The target is a ModE family transcriptional regulator from Desulfuromonadia, possibly just one domain of it: MKTIRVRSKVWLEVDGEPLLGDGRERLLLAIQRTGSLNAAAAELGIPYRKVWSQLRQMEEHAPFPLVRRVKGGKGGGSTSLTEQTVALLARYARLKQGLEAMVDEKFREGAQDDL

The starting design is a 69-residue minibinder: EDLLDYMKDGIPEEISKEEYERLKKQADIIIPDGDGPIYLIKVKDEDGNPAYRFIFELDDKYISVIVPA

In silico complex, binder last:
């Protein structure tokens, strides 16, 4: 039996401009894990120039610096997330989890009514 | 690796294909990347201080980024 399921997407904006969604979350988490934009690109399987471009687009609208460069980082890494970015990621993850539950419940109610 | 992290601090400018091809021939370092190389040229800034110029293709454009060395 095939079952219809709802999926949901949520992203954050600043002044109508996208700031953070699922893809950019993965990018920032890869930077945190690896400590380097180039290593994050390798882990994600995308070109460095794409990581660089995405980070610039985010920082054009971000209300705080997203990353900081640390000179001479160990393990080839020289970039880390700011404390504000870490907090934003945690808040975004919690938001997604709560909304998924609400959206799933709303969809089940509709199916019950149709039957 | 450390060299590419310098690009974060630079201001990009779009350049012509002709200028891109000219600068490519002057590259001091060729850095592999997924959609093709990033070329680095050692240059001087307005004050005569060392700088890096990175050039590459992105989204059908040719990009130049200059950062202090």
């Amino acid at each position: 039996m095939k079952t219809i399921r709802v999926r949901s997407k949520v992203w954050l904006e600043v002044d109508g401009e996208p700031l953070l969604g699922d893809g950019r979350e993965r990018l920032l988490l890869a930077i945190q894990r690896t400590g380097s934009l180039n290593a994050a690109a390798a882990e994600l399987g995308i070109p460095y120039r794409k990581v660089w471009s995405q980070l610039r687009q985010m920082e054009e609208h971000a209300p705080f610096p997203l990353v900081r460069r640390v000179k001479g980082g160990k393990g080839g890494g020289s970039t880390s997330l700011t404390e504000q970015t870490v907090a934003l990621l945690a808040r975004y993850a919690r938001l997604k989890q709560g909304l998924e539950a609400m959206v799933d419940e709303k969809f089940r109610e509709g199916a019950q009514d149709d039957l | 690796e450390d060299l590419l992290d310098y690009m974060k601090d630079g201001i990009p400018e779009e350049i012509s294909k002709e200028e891109y091809e000219r600068l490519k021939k002057q590259a001091d370092i060729i850095i592999p990347d997924g959609d093709g190389p990033i070329y680095l040229i050692k240059v001087k800034d307005e004050d005569g201080n060392p700088a890096y110029r990175f050039i590459f293709e992105l989204d059908d454009k040719y990009i130049s980024v200059i950062v202090p060395a």

The site centres on a helical stretch of the target bearing Y48, R49, W52 and R56, with strand residues V67 and R69 and nearby loops alongside. The binder's first helix, including L4 through D9, reaches target Y48, W52, V67 and R69. A binder loop from D33 to P37 gathers around target R49, and the binder's strands add contacts with target Y48, R49 and W52.

All structures and effects on binding here are computed predictions, not measurements. Each mutant is made from the working design, the best so far, and compared with it.

What does G10->E do to affinity for the target? It is predicted to reduce it sharply, so the starting design stays. Binder G10 sits in the loop after the first helix, where its backbone hydrogen-bonds to target R56. Glutamate loses that bond and only grazes the arginine, and new contacts from binder D5 and L58 do not compensate. Glycine can adopt backbone angles that are costly for other residues, and this turn may depend on them.

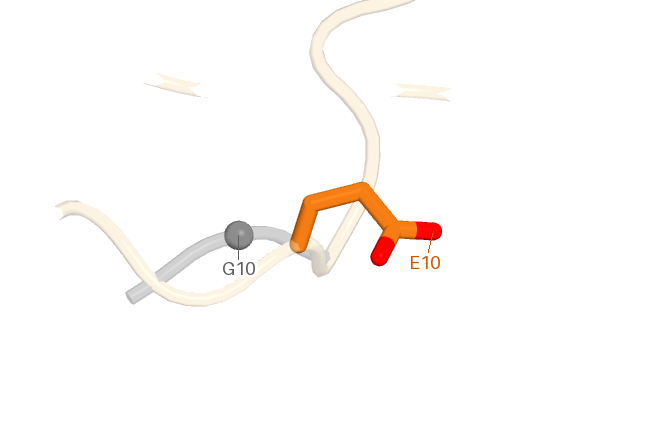
G10->E, with the old side chain gray and the new one orange; target residues, blue in close-ups, are too distant to be drawn here. In every panel, a dashed line is a polar contact in that particular model; a bond that most other predictions lack is treated as absent in the text.

What is D33->E/D35->E likely to do to binding? Likely diminish it greatly, and the pair is dropped. Binder D33 hydrogen-bonds to the backbone of target Y48 and R49 and forms a salt bridge with R49, while its loop neighbour D35 pairs with target K50. The mutant cannot be placed on the target with confidence. Both charges are preserved, so the extra side-chain length probably spoils a close fit, though either change could be responsible.

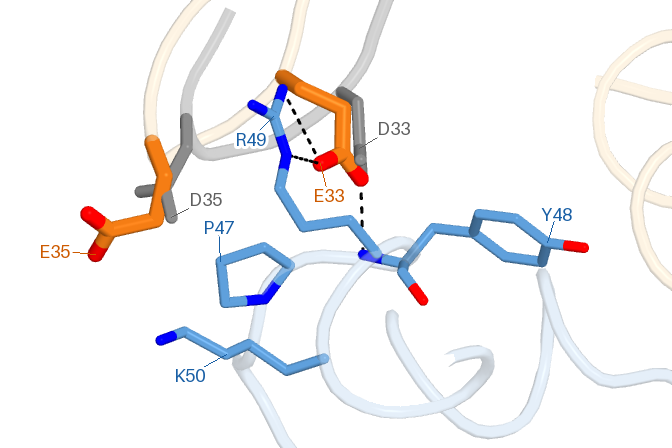
D33->E/D35->E beside target P47, Y48, R49 and K50.

Would L4->Y make this design worse at binding the target, or better? Far worse, by prediction, so leucine stays. Binder L4, in the first helix, rests against target Y48 and hydrogen-bonds to it through its own backbone. With tyrosine, no reliable bound arrangement emerges. A plausible reading is that the larger, more rigid ring does not fit where leucine does.

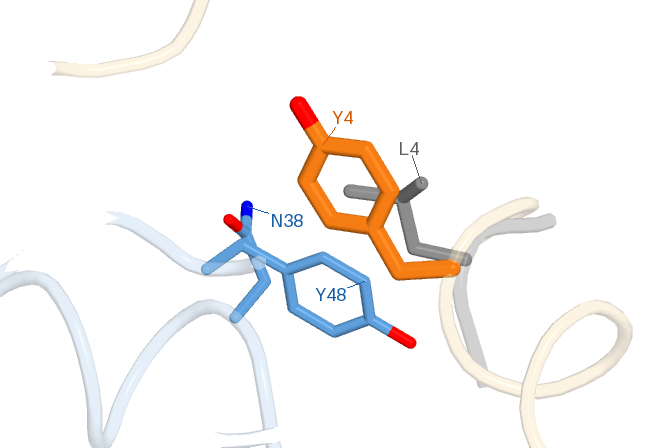
L4->Y with target N38 and Y48.

Does E57->S/I63->F reduce the binder's affinity? Yes, predicted affinity falls, and neither change is kept. In the binder's third strand, serine preserves the backbone hydrogen bond from position 57 to target R49. In the fourth, I63 lightly brushes target W52, whereas phenylalanine finds no lasting contact. Binder K8 also loses its packing against target V67. The added bulk apparently buys nothing, but the loss cannot be assigned to either change alone.

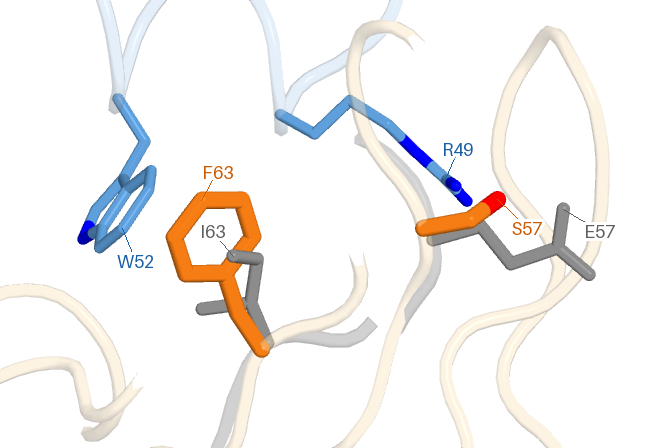
E57->S/I63->F with target R49 and W52.

What does E1->S/D9->S do to affinity? It leaves the computed affinity about the same, and the working design stands. The binder's first residue trades packing against target G76 for a glancing contact with target N38. In the first helix, serine gives up the salt bridge from binder D9 to target R69. That bridge may be worth little, as is common for charge pairs that compete with water.

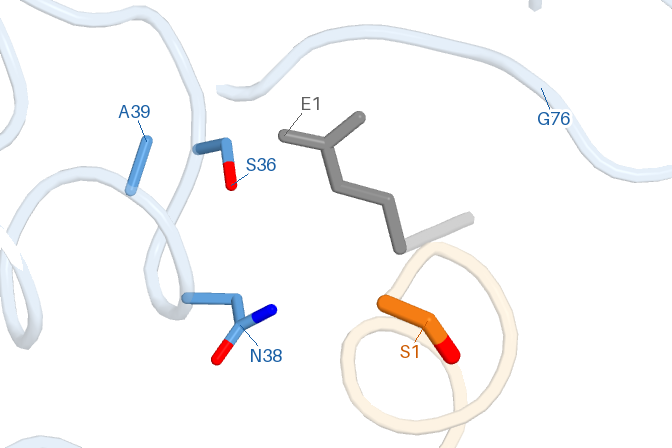
E1->S near target S36, N38, A39 and G76.

What is the likely effect of D2->N/M7->L on binding? It likely weakens it, so the pair is set aside. Binder D2, in the opening loop, hardly reaches target G76, while asparagine gains a hydrogen bond to target N38. Leucine in the first helix keeps methionine's contacts with target Y48 and W52. Binder K8 slips away from target V67, but the contacts at the changed positions do not explain the decline.

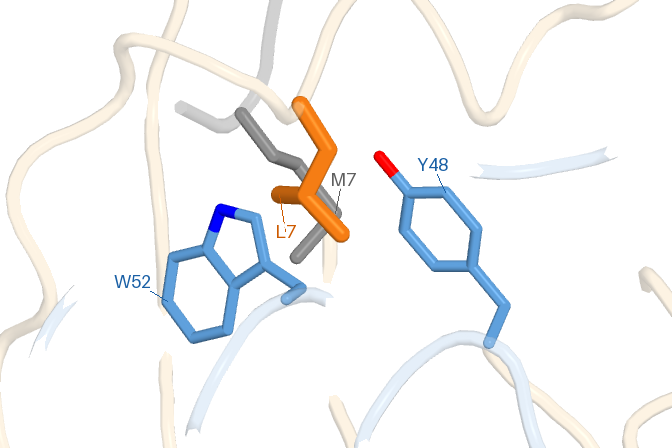
M7->L against target Y48 and W52.

Would Y6->W/L58->P leave this design worse at binding the target, or better? Much worse, as modelled, and both changes are discarded. Binder Y6 in the first helix lies against target R69, and binder L58 in the third strand against target R49. The mutant has no dependable placement. Proline restricts the backbone and lacks an amide hydrogen, so it may disrupt the strand, although the bulkier tryptophan could also contribute.

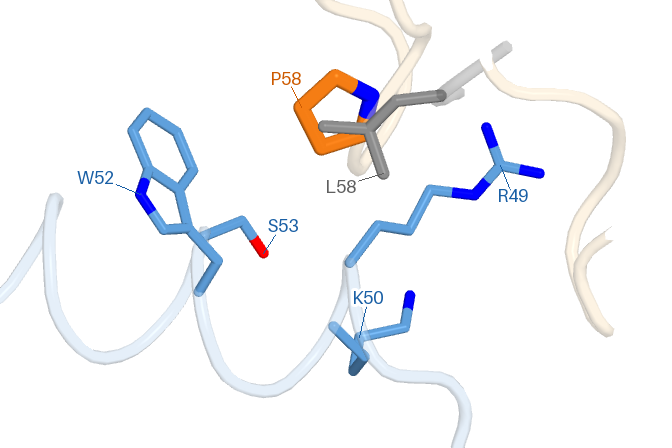
L58->P with target R49, K50, W52 and S53.

Does Y6->K/K8->F reduce affinity for the target? No, it is predicted to raise it, and this mutant becomes the working design. In the first helix, binder K8 contacts target L37 and V67 and forms a salt bridge with target E59. Phenylalanine gives up the charge but nestles among target L37, W52, L55, R56, E59 and V67, adding a backbone hydrogen bond to R56. Lysine at binder position 6 only skims target R69, where tyrosine lay against it.

Elsewhere, binder D5 gains hydrogen bonds to target S36 and the N38 backbone, while binder M7 loses its backbone bond to target W52. Filling a largely nonpolar pocket with a ring is the likeliest source of the gain, though the two changes are not tested separately.

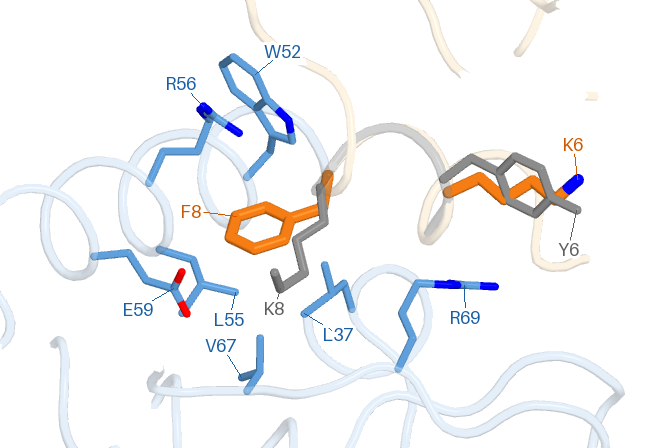
Y6->K/K8->F among target L37, W52, L55, R56, E59, V67 and R69.

What does S64->V do to affinity? It has little predicted effect and is not adopted. Neither serine nor valine at this position in the binder's fourth strand stays in touch with the target. Valine generally suits strands, but that preference brings no evident benefit here.

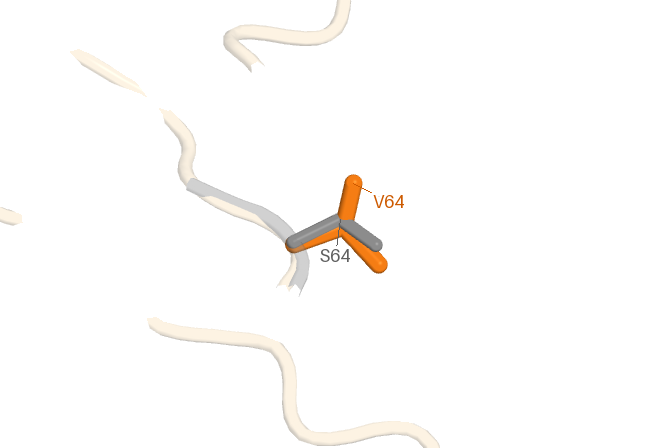
S64->V, with no target residue near enough to be drawn.

What is D2->E/L4->M likely to do to binding? Likely diminish it, so the working design is unchanged. Binder D2 has no persistent target contact, whereas glutamate reaches the target loop at G76 and G77 and hydrogen-bonds to the G77 backbone. Methionine keeps the contacts of binder L4 with target N38 and Y48. These contacts do not account for the loss. One possibility is the cost of holding longer, more flexible side chains still.

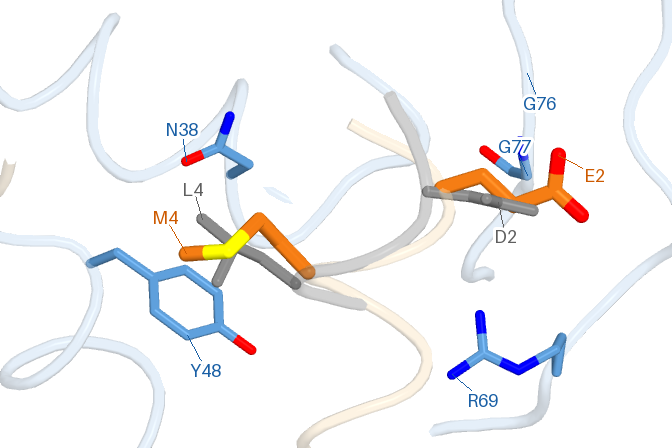
D2->E/L4->M with target N38, Y48, R69, G76 and G77.

Would D33->Y/G36->T leave the design better or worse at binding? Far worse in the prediction, and the original loop is retained. Binder D33 engages both the charge of target R49 and the nearby backbone, and the backbone of binder G36 hydrogen-bonds to the same arginine. The mutant's position on the target becomes uncertain. Tyrosine removes a compact carboxylate and threonine restricts a flexible backbone, either of which could undo the loop's fit.

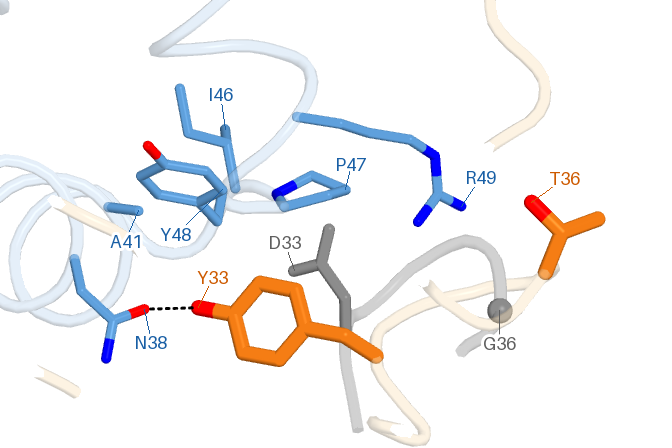
D33->Y/G36->T near target N38, A41, I46, P47, Y48 and R49.

Does I11->Y lower the binder's affinity? No, the computed affinity is much as it was, and isoleucine stays. Binder I11, in the loop after the first helix, makes only marginal contact with target R56, and tyrosine has no stable partner on the target. This side chain seems to contribute little to the interface.

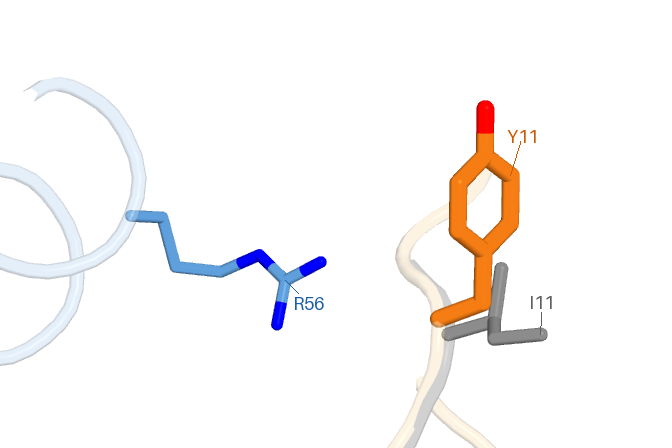
I11->Y near target R56.

What does E1->H/D5->L do to affinity for the target? It is expected to reduce it severely, and the pair is rejected. Binder E1 simply rests against target G75, but binder D5, in the first helix, hydrogen-bonds to target S36, T79 and the backbone of L37 and N38. No trustworthy bound structure is found for the mutant. Leucine's side chain can make none of those bonds, which makes it the stronger suspect, although histidine is not cleared.

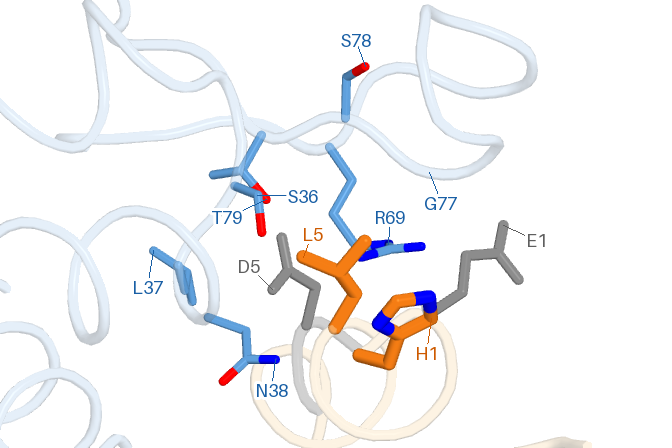
E1->H/D5->L laid onto the earlier design's pose, with target S36, L37, N38, R69, G77, S78 and T79.

What is D9->A likely to do to binding? Likely next to nothing, so it is not carried forward. Binder D9 lies against target R69 and forms a salt bridge with it, and alanine loses both interactions. This single change supports what the serine mutant suggests: the charge pair adds little net benefit.

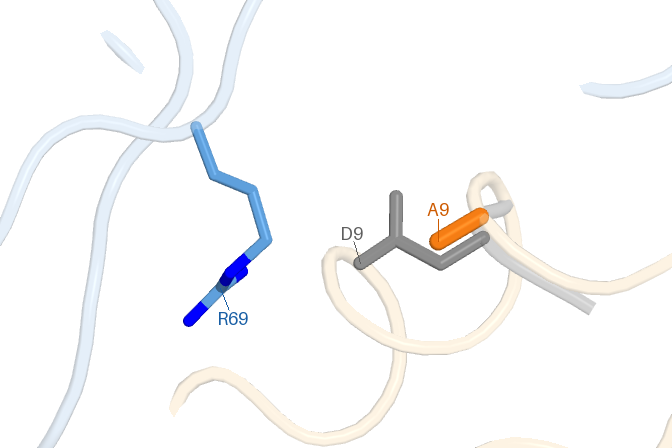
D9->A beside target R69.

Would K6->Y/P12->W weaken the binder's hold on the target, or strengthen it? Weaken it, by prediction, so the binder keeps K6 and P12. Restoring tyrosine turns a faint contact with target R69 into packing against R69 and G76, with a hydrogen bond to the G76 backbone. Tryptophan, like the loop proline it replaces, lies against target W52 and R56, and binder I63 now meets W52 too.

However, binder F8 and G10 lose their backbone bonds to target R56, and binder L4 loses contact with target N38. Proline may hold the loop in a shape that supports those bonds, but its role is not isolated.

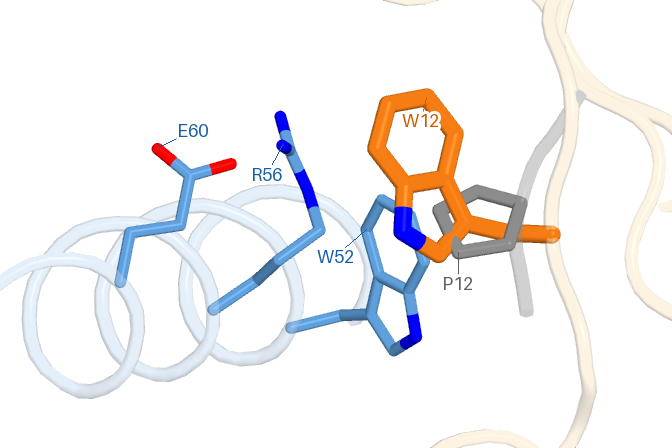
P12->W with target W52, R56 and E60.

Does D9->E/E57->Q reduce affinity? No, modelled affinity stays about level, and the working design stands. Glutamate at binder position 9 keeps the packing and salt bridge with target R69. Glutamine at binder position 57 keeps the hydrogen bond to target R49, which comes from the backbone and so presumably needs no side-chain charge.

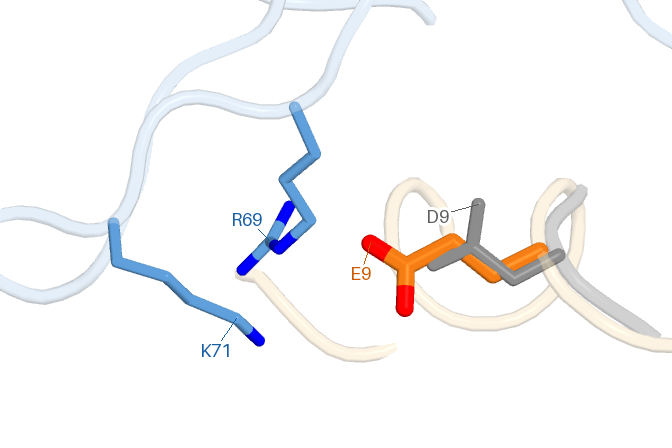
D9->E with target R69 and K71.

What does D9->F do to affinity for the target? It raises the predicted affinity, and the change joins the working design. The salt bridge to target R69 gives way to a ring lying along target strand residues V67, R68 and R69, and binder I63 gains contact with target W52. Serine, alanine and glutamate at position 9 all appear in mutants with little effect, so the gain probably comes from added packing rather than removal of the charge. Arginine offers a hydrocarbon stem and a flat end group, both reasonable neighbours for a ring.

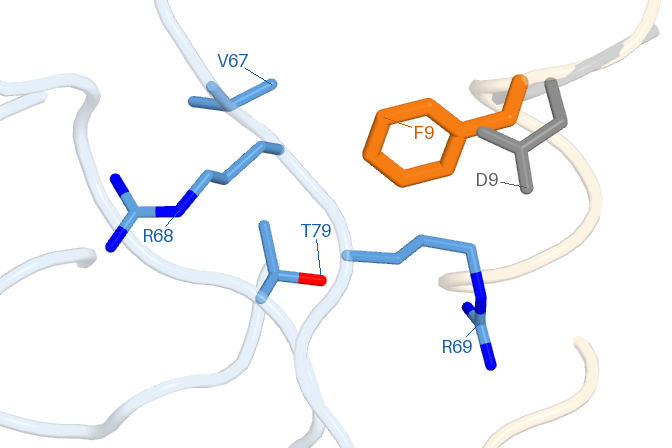
D9->F with target V67, R68, R69 and T79.

How is M7->L/Y62->F likely to affect binding? Likely very little, and neither change is taken up. Binder M7 spans target Y48 and W52, while leucine reaches only Y48. Binder position 62, in the fourth strand, has no sustained target contact with either ring. Binder I38 gains packing against target Y48 as binder D5 loses its hydrogen bond to target S36, so small gains and losses may cancel.

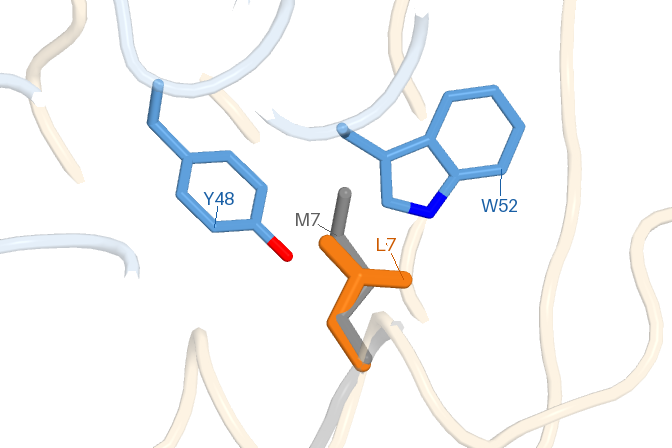
M7->L beside target Y48 and W52.

Would M7->L/N49->S make the design worse at binding, or better? Neither, according to the prediction, so the working design is retained. Leucine again keeps target Y48 and loses W52, with the same shifts at binder I38 and D5. Binder position 49, in the third strand, has no settled target contact before or after. Leucine thus appears tolerable here. The earlier decline with D2->N/M7->L may reflect the asparagine or the different neighbouring residues in that design.

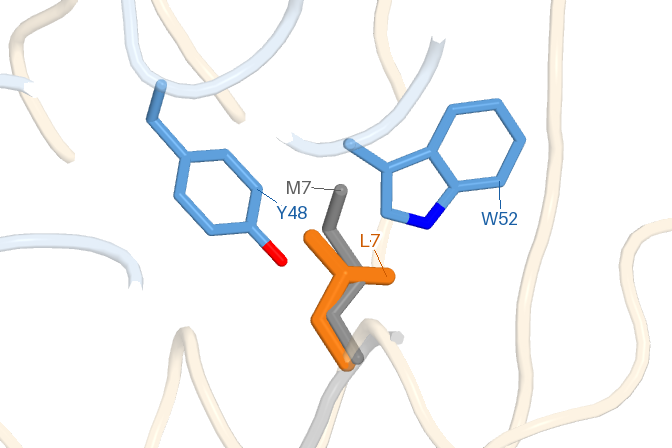
M7->L shown with target Y48 and W52.

The best design overall carries Y6->K/K8->F/D9->F and is predicted, with a confidently modelled interface, to bind far better than the start: EDLLDKMFFGIPEEISKEEYERLKKQADIIIPDGDGPIYLIKVKDEDGNPAYRFIFELDDKYISVIVPA

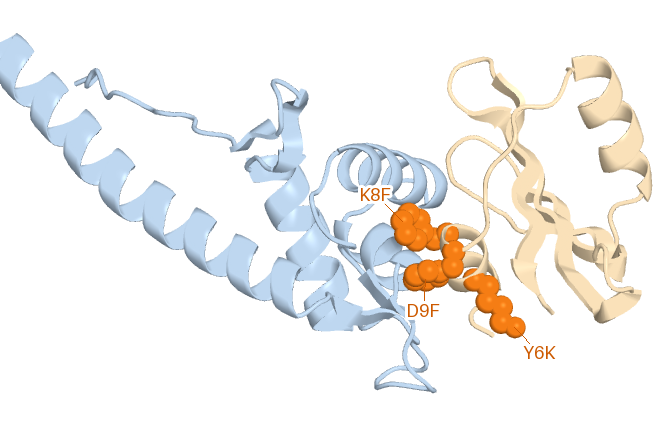
The whole final complex, with the target pale blue, the binder pale orange and the side chains that differ from the start as orange spheres.

For this target, the predictions favor a binder helix that combines aromatic packing with a polar anchor. Phenylalanine suits binder position 8, in the pocket lined by target L37, W52, L55 and V67, although its gain comes together with lysine at position 6. Phenylalanine also suits position 9, along target V67 to R69, where a salt bridge appears dispensable. Binder D5 supplies a short hydrogen-bond acceptor for target S36, T79 and the nearby backbone. Binder L4 and M7 cover target Y48 with aliphatic side chains, and leucine is tolerated at position 7 in the final helix.

Beyond the helix, the predictions favor keeping binder G10 and P12 beside target R56, and the short acids D33 and D35, with G36, around target R49 and K50. Binder F56, L58 and I63 provide a nonpolar surface against target W52.

The changes to avoid are glutamate at binder position 10 and tyrosine at position 4. Paired changes also argue against lengthening or bulking up the acidic loop, making position 5 nonpolar, replacing P12 with tryptophan and putting proline in the third strand. Extra hydrogen bonds from position 2 come with no predicted gain, and neither do the changes at peripheral binder positions 11, 49, 62 and 64.